Substitutions in a minibinder against archaeal SRP19

The binder covered a patch of the archaeal signal recognition particle 19 kDa protein (SRP19) where helices and loops bring arginine and lysine side chains close to small nonpolar residues and a histidine. All structures and binding outcomes here were computed, and none was measured.

Target sequence: MGDLRPLVIYPEYFDSRLARSAGRRLPVAECVKSPTTEELVALAKGMGLAPKAEEASHPGHWASGGGRLRLAYGGAKAELLHQLGAKLKAARRTD

Starting 63-residue minibinder: QSEKERMKNIIYNILDDLDNIDHMLAEELAKGSKYAKRIRRMKKIVNRMMDISWALFAKVEAQ

Modelled complex:
Amino acid sequence: MGDLRPLVIYPEYFDSRLARSAGRRLPVAECVKSPTTEELVALAKGMGLAPKAEEASHPGHWASGGGRLRLAYGGAKAELLHQLGAKLKAARRTD
Amino acid sequence: QSEKERMKNIIYNILDDLDNIDHMLAEELAKGSKYAKRIRRMKKIVNRMMDISWALFAKVEAQ
Repeated sequence: MGDLRPLVIYPEYFDSRLARSAGRRLPVAECVKSPTTEELVALAKGMGLAPKAEEASHPGHWASGGGRLRLAYGGAKAELLHQLGAKLKAARRTD
Repeated sequence: QSEKERMKNIIYNILDDLDNIDHMLAEELAKGSKYAKRIRRMKKIVNRMMDISWALFAKVEAQ
């Protein structure tokens, strides 16, 4: 039984328009254009996580204004990002 | 736990460590470091390792 860790997740992590040095954390093929915190909140809720949306933006991207997501998670952050990215792509494909 | 799942977990942990390192370097740059050029070089290496780690993850997952 592992302890839950506080994680902060930025929409820039999933943004196919950004270089990795500009905050992207997944491979471009696993990202979408202009992801939003609202989308991530909905997906995280669907995974049974208790996300909280916050207005603070990624430290290196003052101009983004996209906010961030805070939640507690018991696994690796990269694992959660990979799962969220897959769900985000799937959700965008049904539009 | 299979070898595939063990390797995926190892790679996830590597990616988390790389993310923490990148964060520390970014914070130091934000303070206006006299070592900024060297720190930016380190960040490029970290970002390259992230790319390699995801590429390995993809190979492991496809097996």

On the binder's first helix, Y12, L15 and D16 lay against target residues A76 to E79, D19 and D22 formed salt bridges with target R25, and D19 also paired with target K77. On the second helix, N47, M50 and D51 surrounded target R20, while W54 and F57 met target H82. Each candidate was built on and compared with the best design so far, called the template.

The first candidate combined Y12K, D22I, M50W and W54F, and predicted binding was greatly reduced. The binder shifted on the target, and K12 sat near the like charge of target R5. I22 could not form the salt bridge to target R25, and F54 lacked tryptophan's hydrogen bond to that arginine's backbone. W50 made such a bond instead, apparently without compensating.

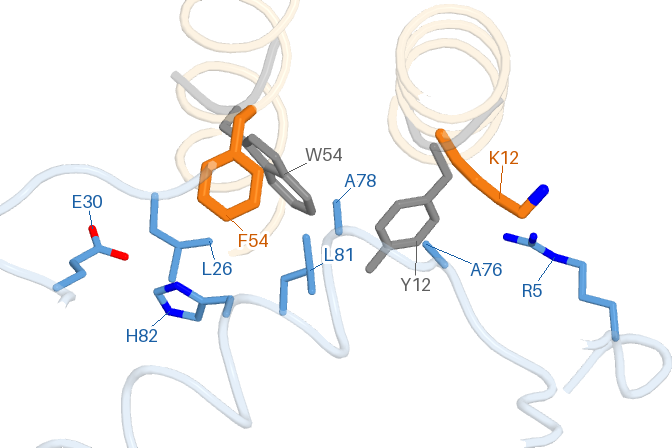
W54F and Y12K near target R5, L26 and H82, with the old binder laid onto the new pose, old side chains gray, new ones orange and target residues blue. These views use one predicted model apiece and draw its polar contacts as dashes; only those that persist from model to model count as bonds in the text.

Y12F, D22N, D51N and F57L together were predicted to weaken binding sharply. The binder could not be placed reliably. Neutralizing the aspartates that had paired with target R25 and R20 was a plausible cause, although no substitution was isolated.

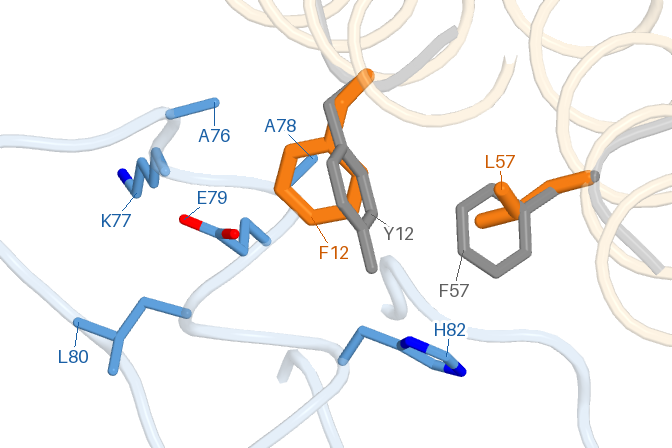
Y12F and F57L, laid onto the earlier pose, near target A78, E79 and H82.

With L15M and F57N, the candidate was expected to be a much weaker binder. M15 rested on target A78 as leucine had, but N57 hardly reached target H82, against which phenylalanine had packed. Either the small polar residue at 57 or the more flexible methionine could have been responsible.

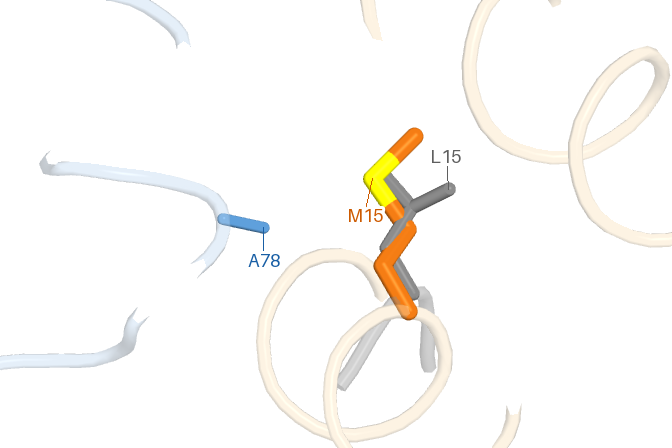
L15M beside target A78.

The next candidate carried D22E, N47R, W54F and F57R, and its predicted binding fell steeply. No dependable binding arrangement emerged. Binder R47 may have been repelled by target R20, its predecessor's partner, and F54 could not donate a hydrogen bond to the target backbone, but these effects could not be separated from the others.

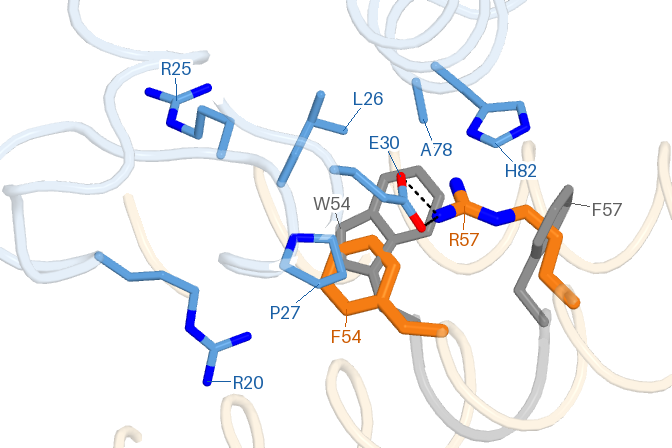
W54F and F57R with target R25, L26, P27 and H82.

Pairing Y12F with A26D improved predicted binding. On the first helix, F12 gave up tyrosine's hydrogen bond to target H82, kept its packing against target A78 and E79, and also reached A76. Binder position 26 had no lasting target contact before or after. The extra packing may have helped, as may added negative charge near a basic surface. This candidate became the template.

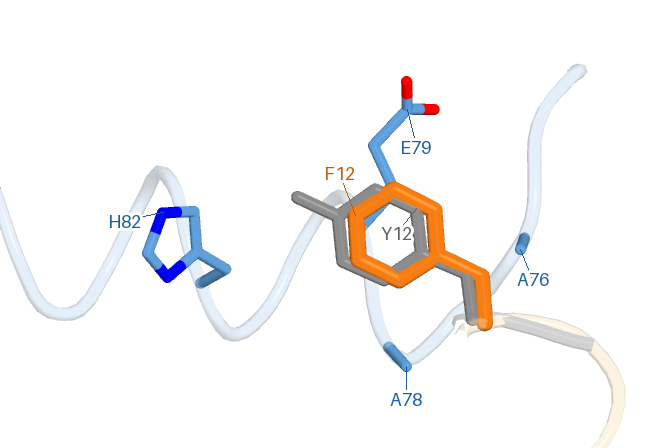
Y12F among target A76, A78, E79 and H82.

F12Y with M50E was predicted to weaken binding. Y12 regained the hydrogen bond to target H82 and left target A76. E50 formed a salt bridge with target R20 but lost methionine's packing against target R25, and a template hydrogen bond between binder H23 and target Y13 disappeared. The new charge pair may have been a poor exchange for nonpolar contact.

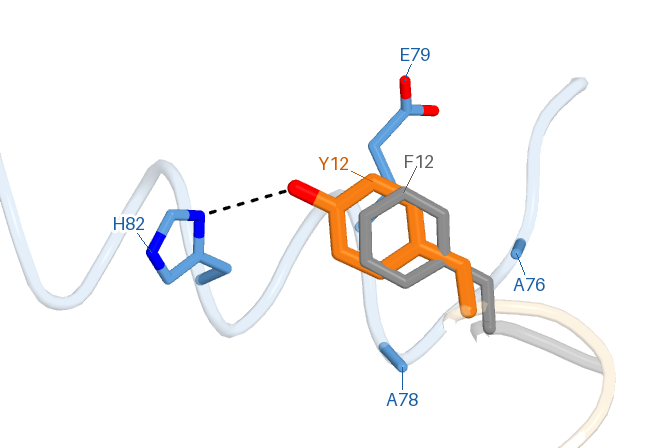
F12Y among target A76, A78, E79 and H82.

D22E alone reduced predicted binding. Aspartate had lain against target R25 and paired with its charge, whereas glutamate only grazed target S21. Binder F12 also lost target A76, D19 its salt bridge to target K77, and H23 its bond to target Y13. Since the charge was the same, side-chain length appeared to matter.

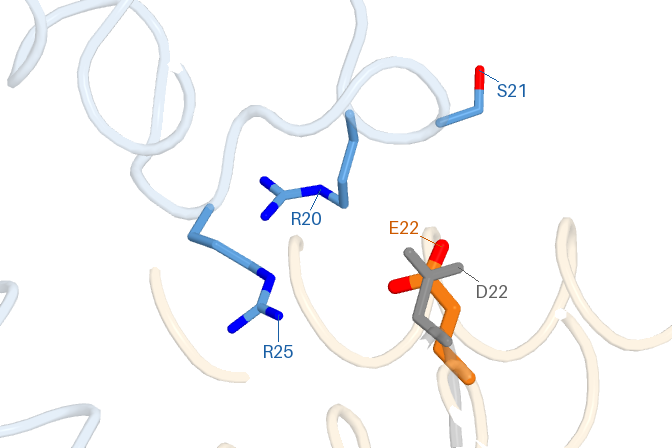
D22E near target R20, S21 and R25.

The candidate with D16Y and D19Q was expected to be a far weaker binder, and its position on the target was uncertain. Binder D16 had accepted hydrogen bonds from the backbone of target K77 and A78, a close fit that a bulky tyrosine would be unlikely to reproduce. Q19 also lacked the charge that had paired with target R25 and K77.

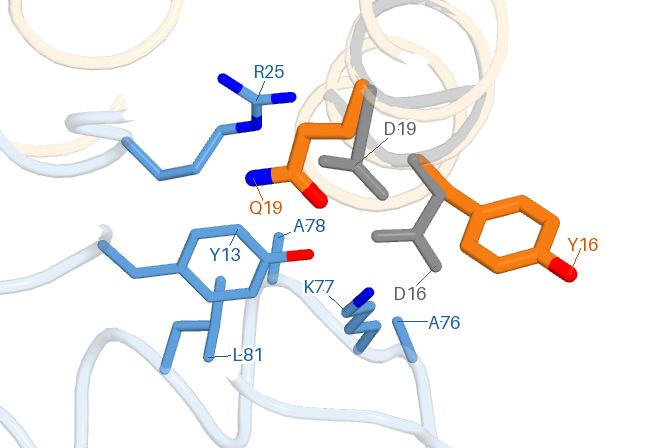
D16Y and D19Q, laid onto the earlier pose, near target R25, K77 and A78.

D19Y left predicted binding essentially unchanged. The salt bridges to target R25 and K77 gave way to a hydrogen bond with the R25 backbone and packing against target R25, A78 and L81. These contacts seemed to offset the losses, which included those of binder H23 with target Y13 and binder M50 with target R25. The template kept D19.

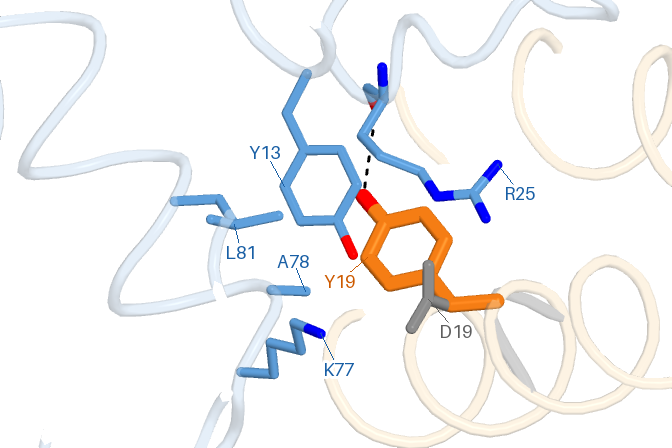
D19Y with target R25, K77, A78 and L81.

Substitution H23M, on the first helix, was predicted to weaken binding. Histidine had hydrogen-bonded to target Y13 and nestled against Y13 and W62, while methionine merely brushed target R25. Packing by binder D51 against target R20 and by binder W54 against target A78 also lapsed. A ring may have suited these aromatic neighbours better than a flexible chain.

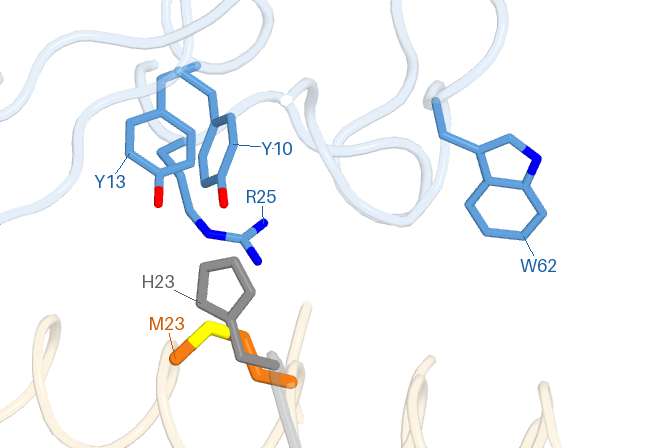
H23M near target Y13, R25 and W62.

When F12M and H23V were combined, predicted binding was greatly reduced. The model gave no trustworthy placement. Both substitutions removed rings, one from target A76, A78 and E79 and the other from target Y13 and W62, so the first helix may have lost support in both places.

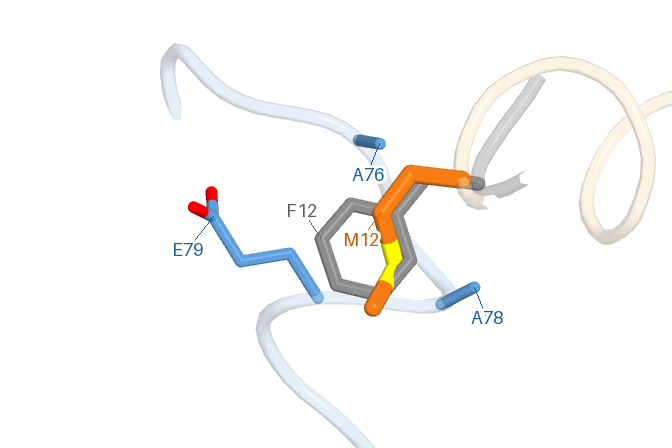
F12M beside target A76, A78 and E79.

F12Q and D51Q gave what was expected to be a much weaker binder, with no well-defined complex. Glutamine offered neither the aromatic surface that had covered target A78 nor the negative charge that had engaged target R20. Either loss could have contributed.

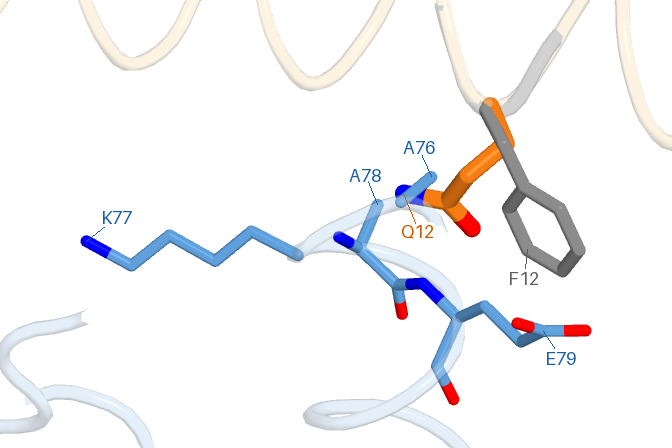
F12Q, laid onto the earlier pose, near target A76, A78 and E79.

A30G was predicted to weaken binding severely. Binder A30 had made no persistent target contact, so the contacts did not explain why the candidate could no longer be placed reliably. Glycine favors helices much less than alanine does and may have destabilized the first helix.

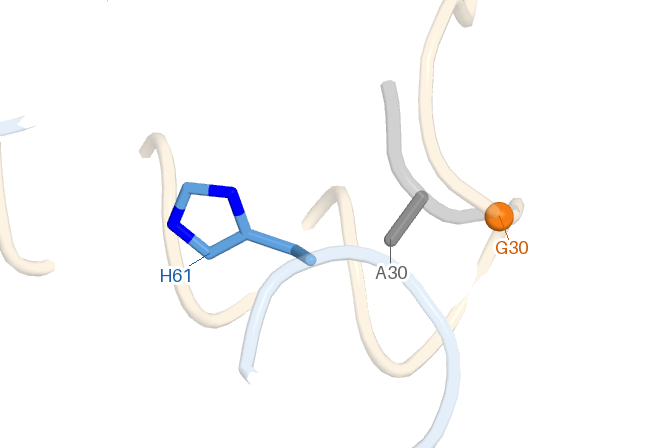
A30G, laid onto the earlier pose, with target H61.

On the second helix, K43E together with D51E reduced predicted binding. Position 43 lost a marginal contact with target S21, and E51 scarcely reached target R20, with which aspartate had formed a salt bridge. Binder D19 no longer packed against target R25, and H23 lost its bond to target Y13. The longer acid at 51 may have fitted poorly, though K43E could have shared the blame.

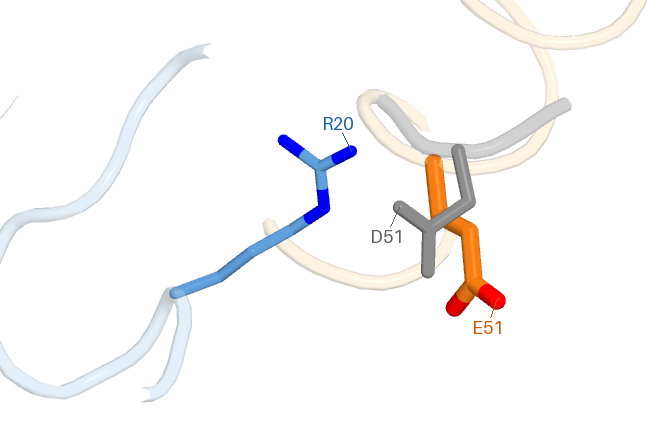
D51E beside target R20.

N47Y was predicted to strengthen binding. Asparagine had touched only target R20, whereas tyrosine spread across R20 and S21. The broader ring apparently outweighed the loss of the bond from binder H23 to target Y13 and of some packing by binder D19 and D51, the latter keeping its salt bridge. N47Y was carried forward in the template with Y12F and A26D.

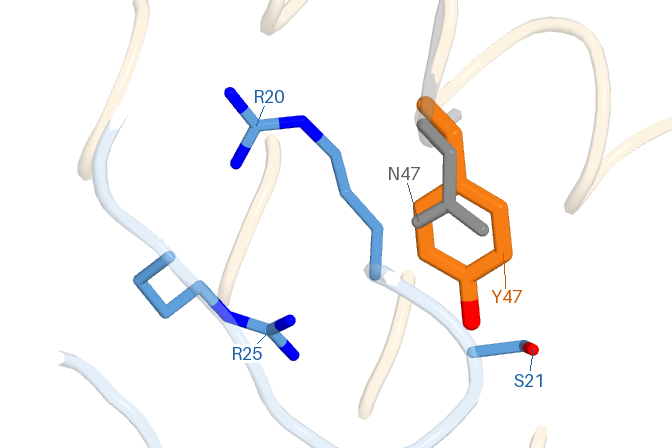
N47Y with target R20, S21 and R25.

For the combination of L15R, D16Y, D51Y and W54Y, predicted binding dropped far below the template's. No credible pose was found. The original residues had supplied nonpolar contact with target A78, hydrogen bonds to the target backbone and the salt bridge to target R20, so several anchors were probably disturbed at once.

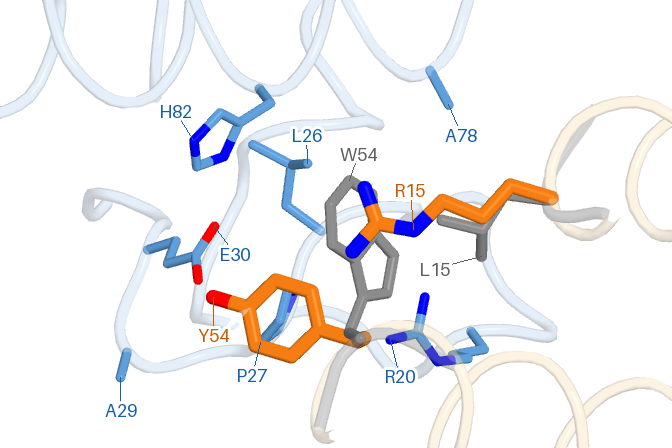
W54Y and L15R, laid onto the earlier pose, near target L26, P27, A78 and H82.

D51L by itself greatly reduced predicted binding. The salt bridge to target R20 vanished, leucine found no stable contact in its place, and binder W54 lost touch with target A78. This single substitution gave the clearest indication that the charge pair at position 51 mattered.

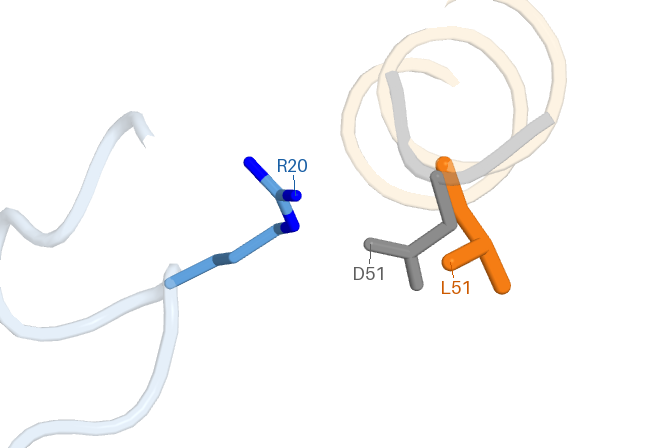
D51L beside target R20.

The candidate bearing F12Y, M42L, F57L and Q63L was expected to be a stronger binder. Y12 stayed against target A78 and E79 and added packing and a hydrogen bond with target H82, which L57 now only skimmed. Binder positions 42, in the second helix, and 63, at the chain's end, had no regular target contact either way. Tyrosine may have taken over H82 from F57, but the gain could not be assigned to any one substitution. All four were kept.

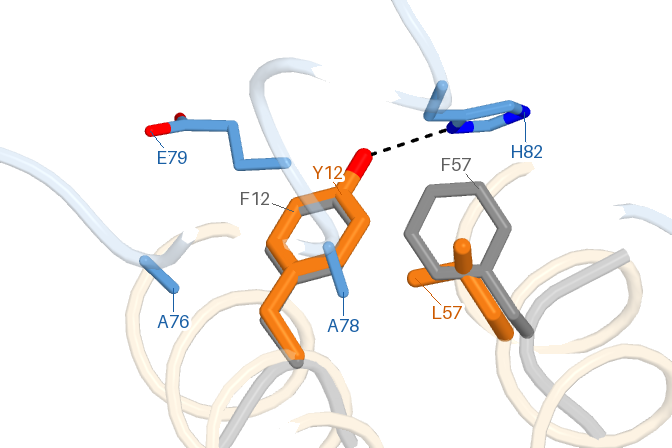
F12Y and F57L near target A78, E79 and H82.

That candidate was the best overall, with a confidently modelled interface and predicted binding greatly improved over the start. It differed from the start by A26D, M42L, N47Y, F57L and Q63L, position 12 having returned to tyrosine.

Final sequence: QSEKERMKNIIYNILDDLDNIDHMLDEELAKGSKYAKRIRRLKKIVYRMMDISWALLAKVEAL

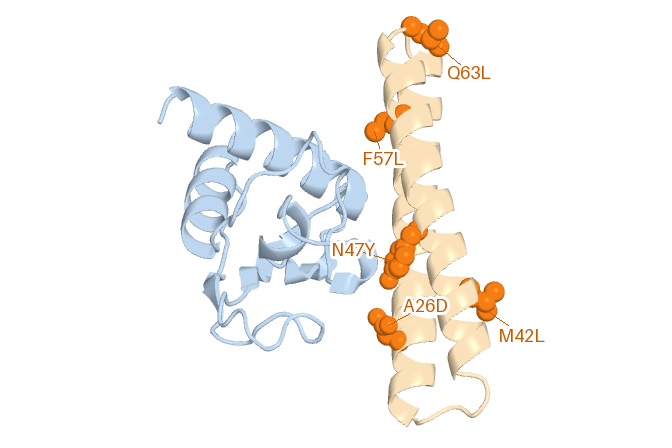
The final complex, with the target pale blue, the binder pale orange and side chains that differ from the start as orange spheres.

The predictions favored a binder that met this target's basic patch with short acids: D22 for target R25 and D51 for target R20, with D16 at the backbone of target K77 and A78. Position 19 accepted either aspartate or tyrosine. Around these, they favored rings and nonpolar side chains, with tyrosine at 47 over target R20 and S21, tyrosine or phenylalanine at 12 against target A78 and E79, and histidine over methionine at 23. The best design also kept L15 on target A78, M50 across target R20 and R25, and W54 bonded to the target R25 backbone while covering L26, P27 and H82. Those binder residues, like D16, were changed only in combinations, so their individual importance remained an inference.

The changes to avoid, by these predictions, were lengthening or neutralizing the acids at 22 and 51 and placing glycine at helical position 30. Less certainly, they included nonaromatic residues at 12, polar residues at 57 and new positive charges facing the target's arginines.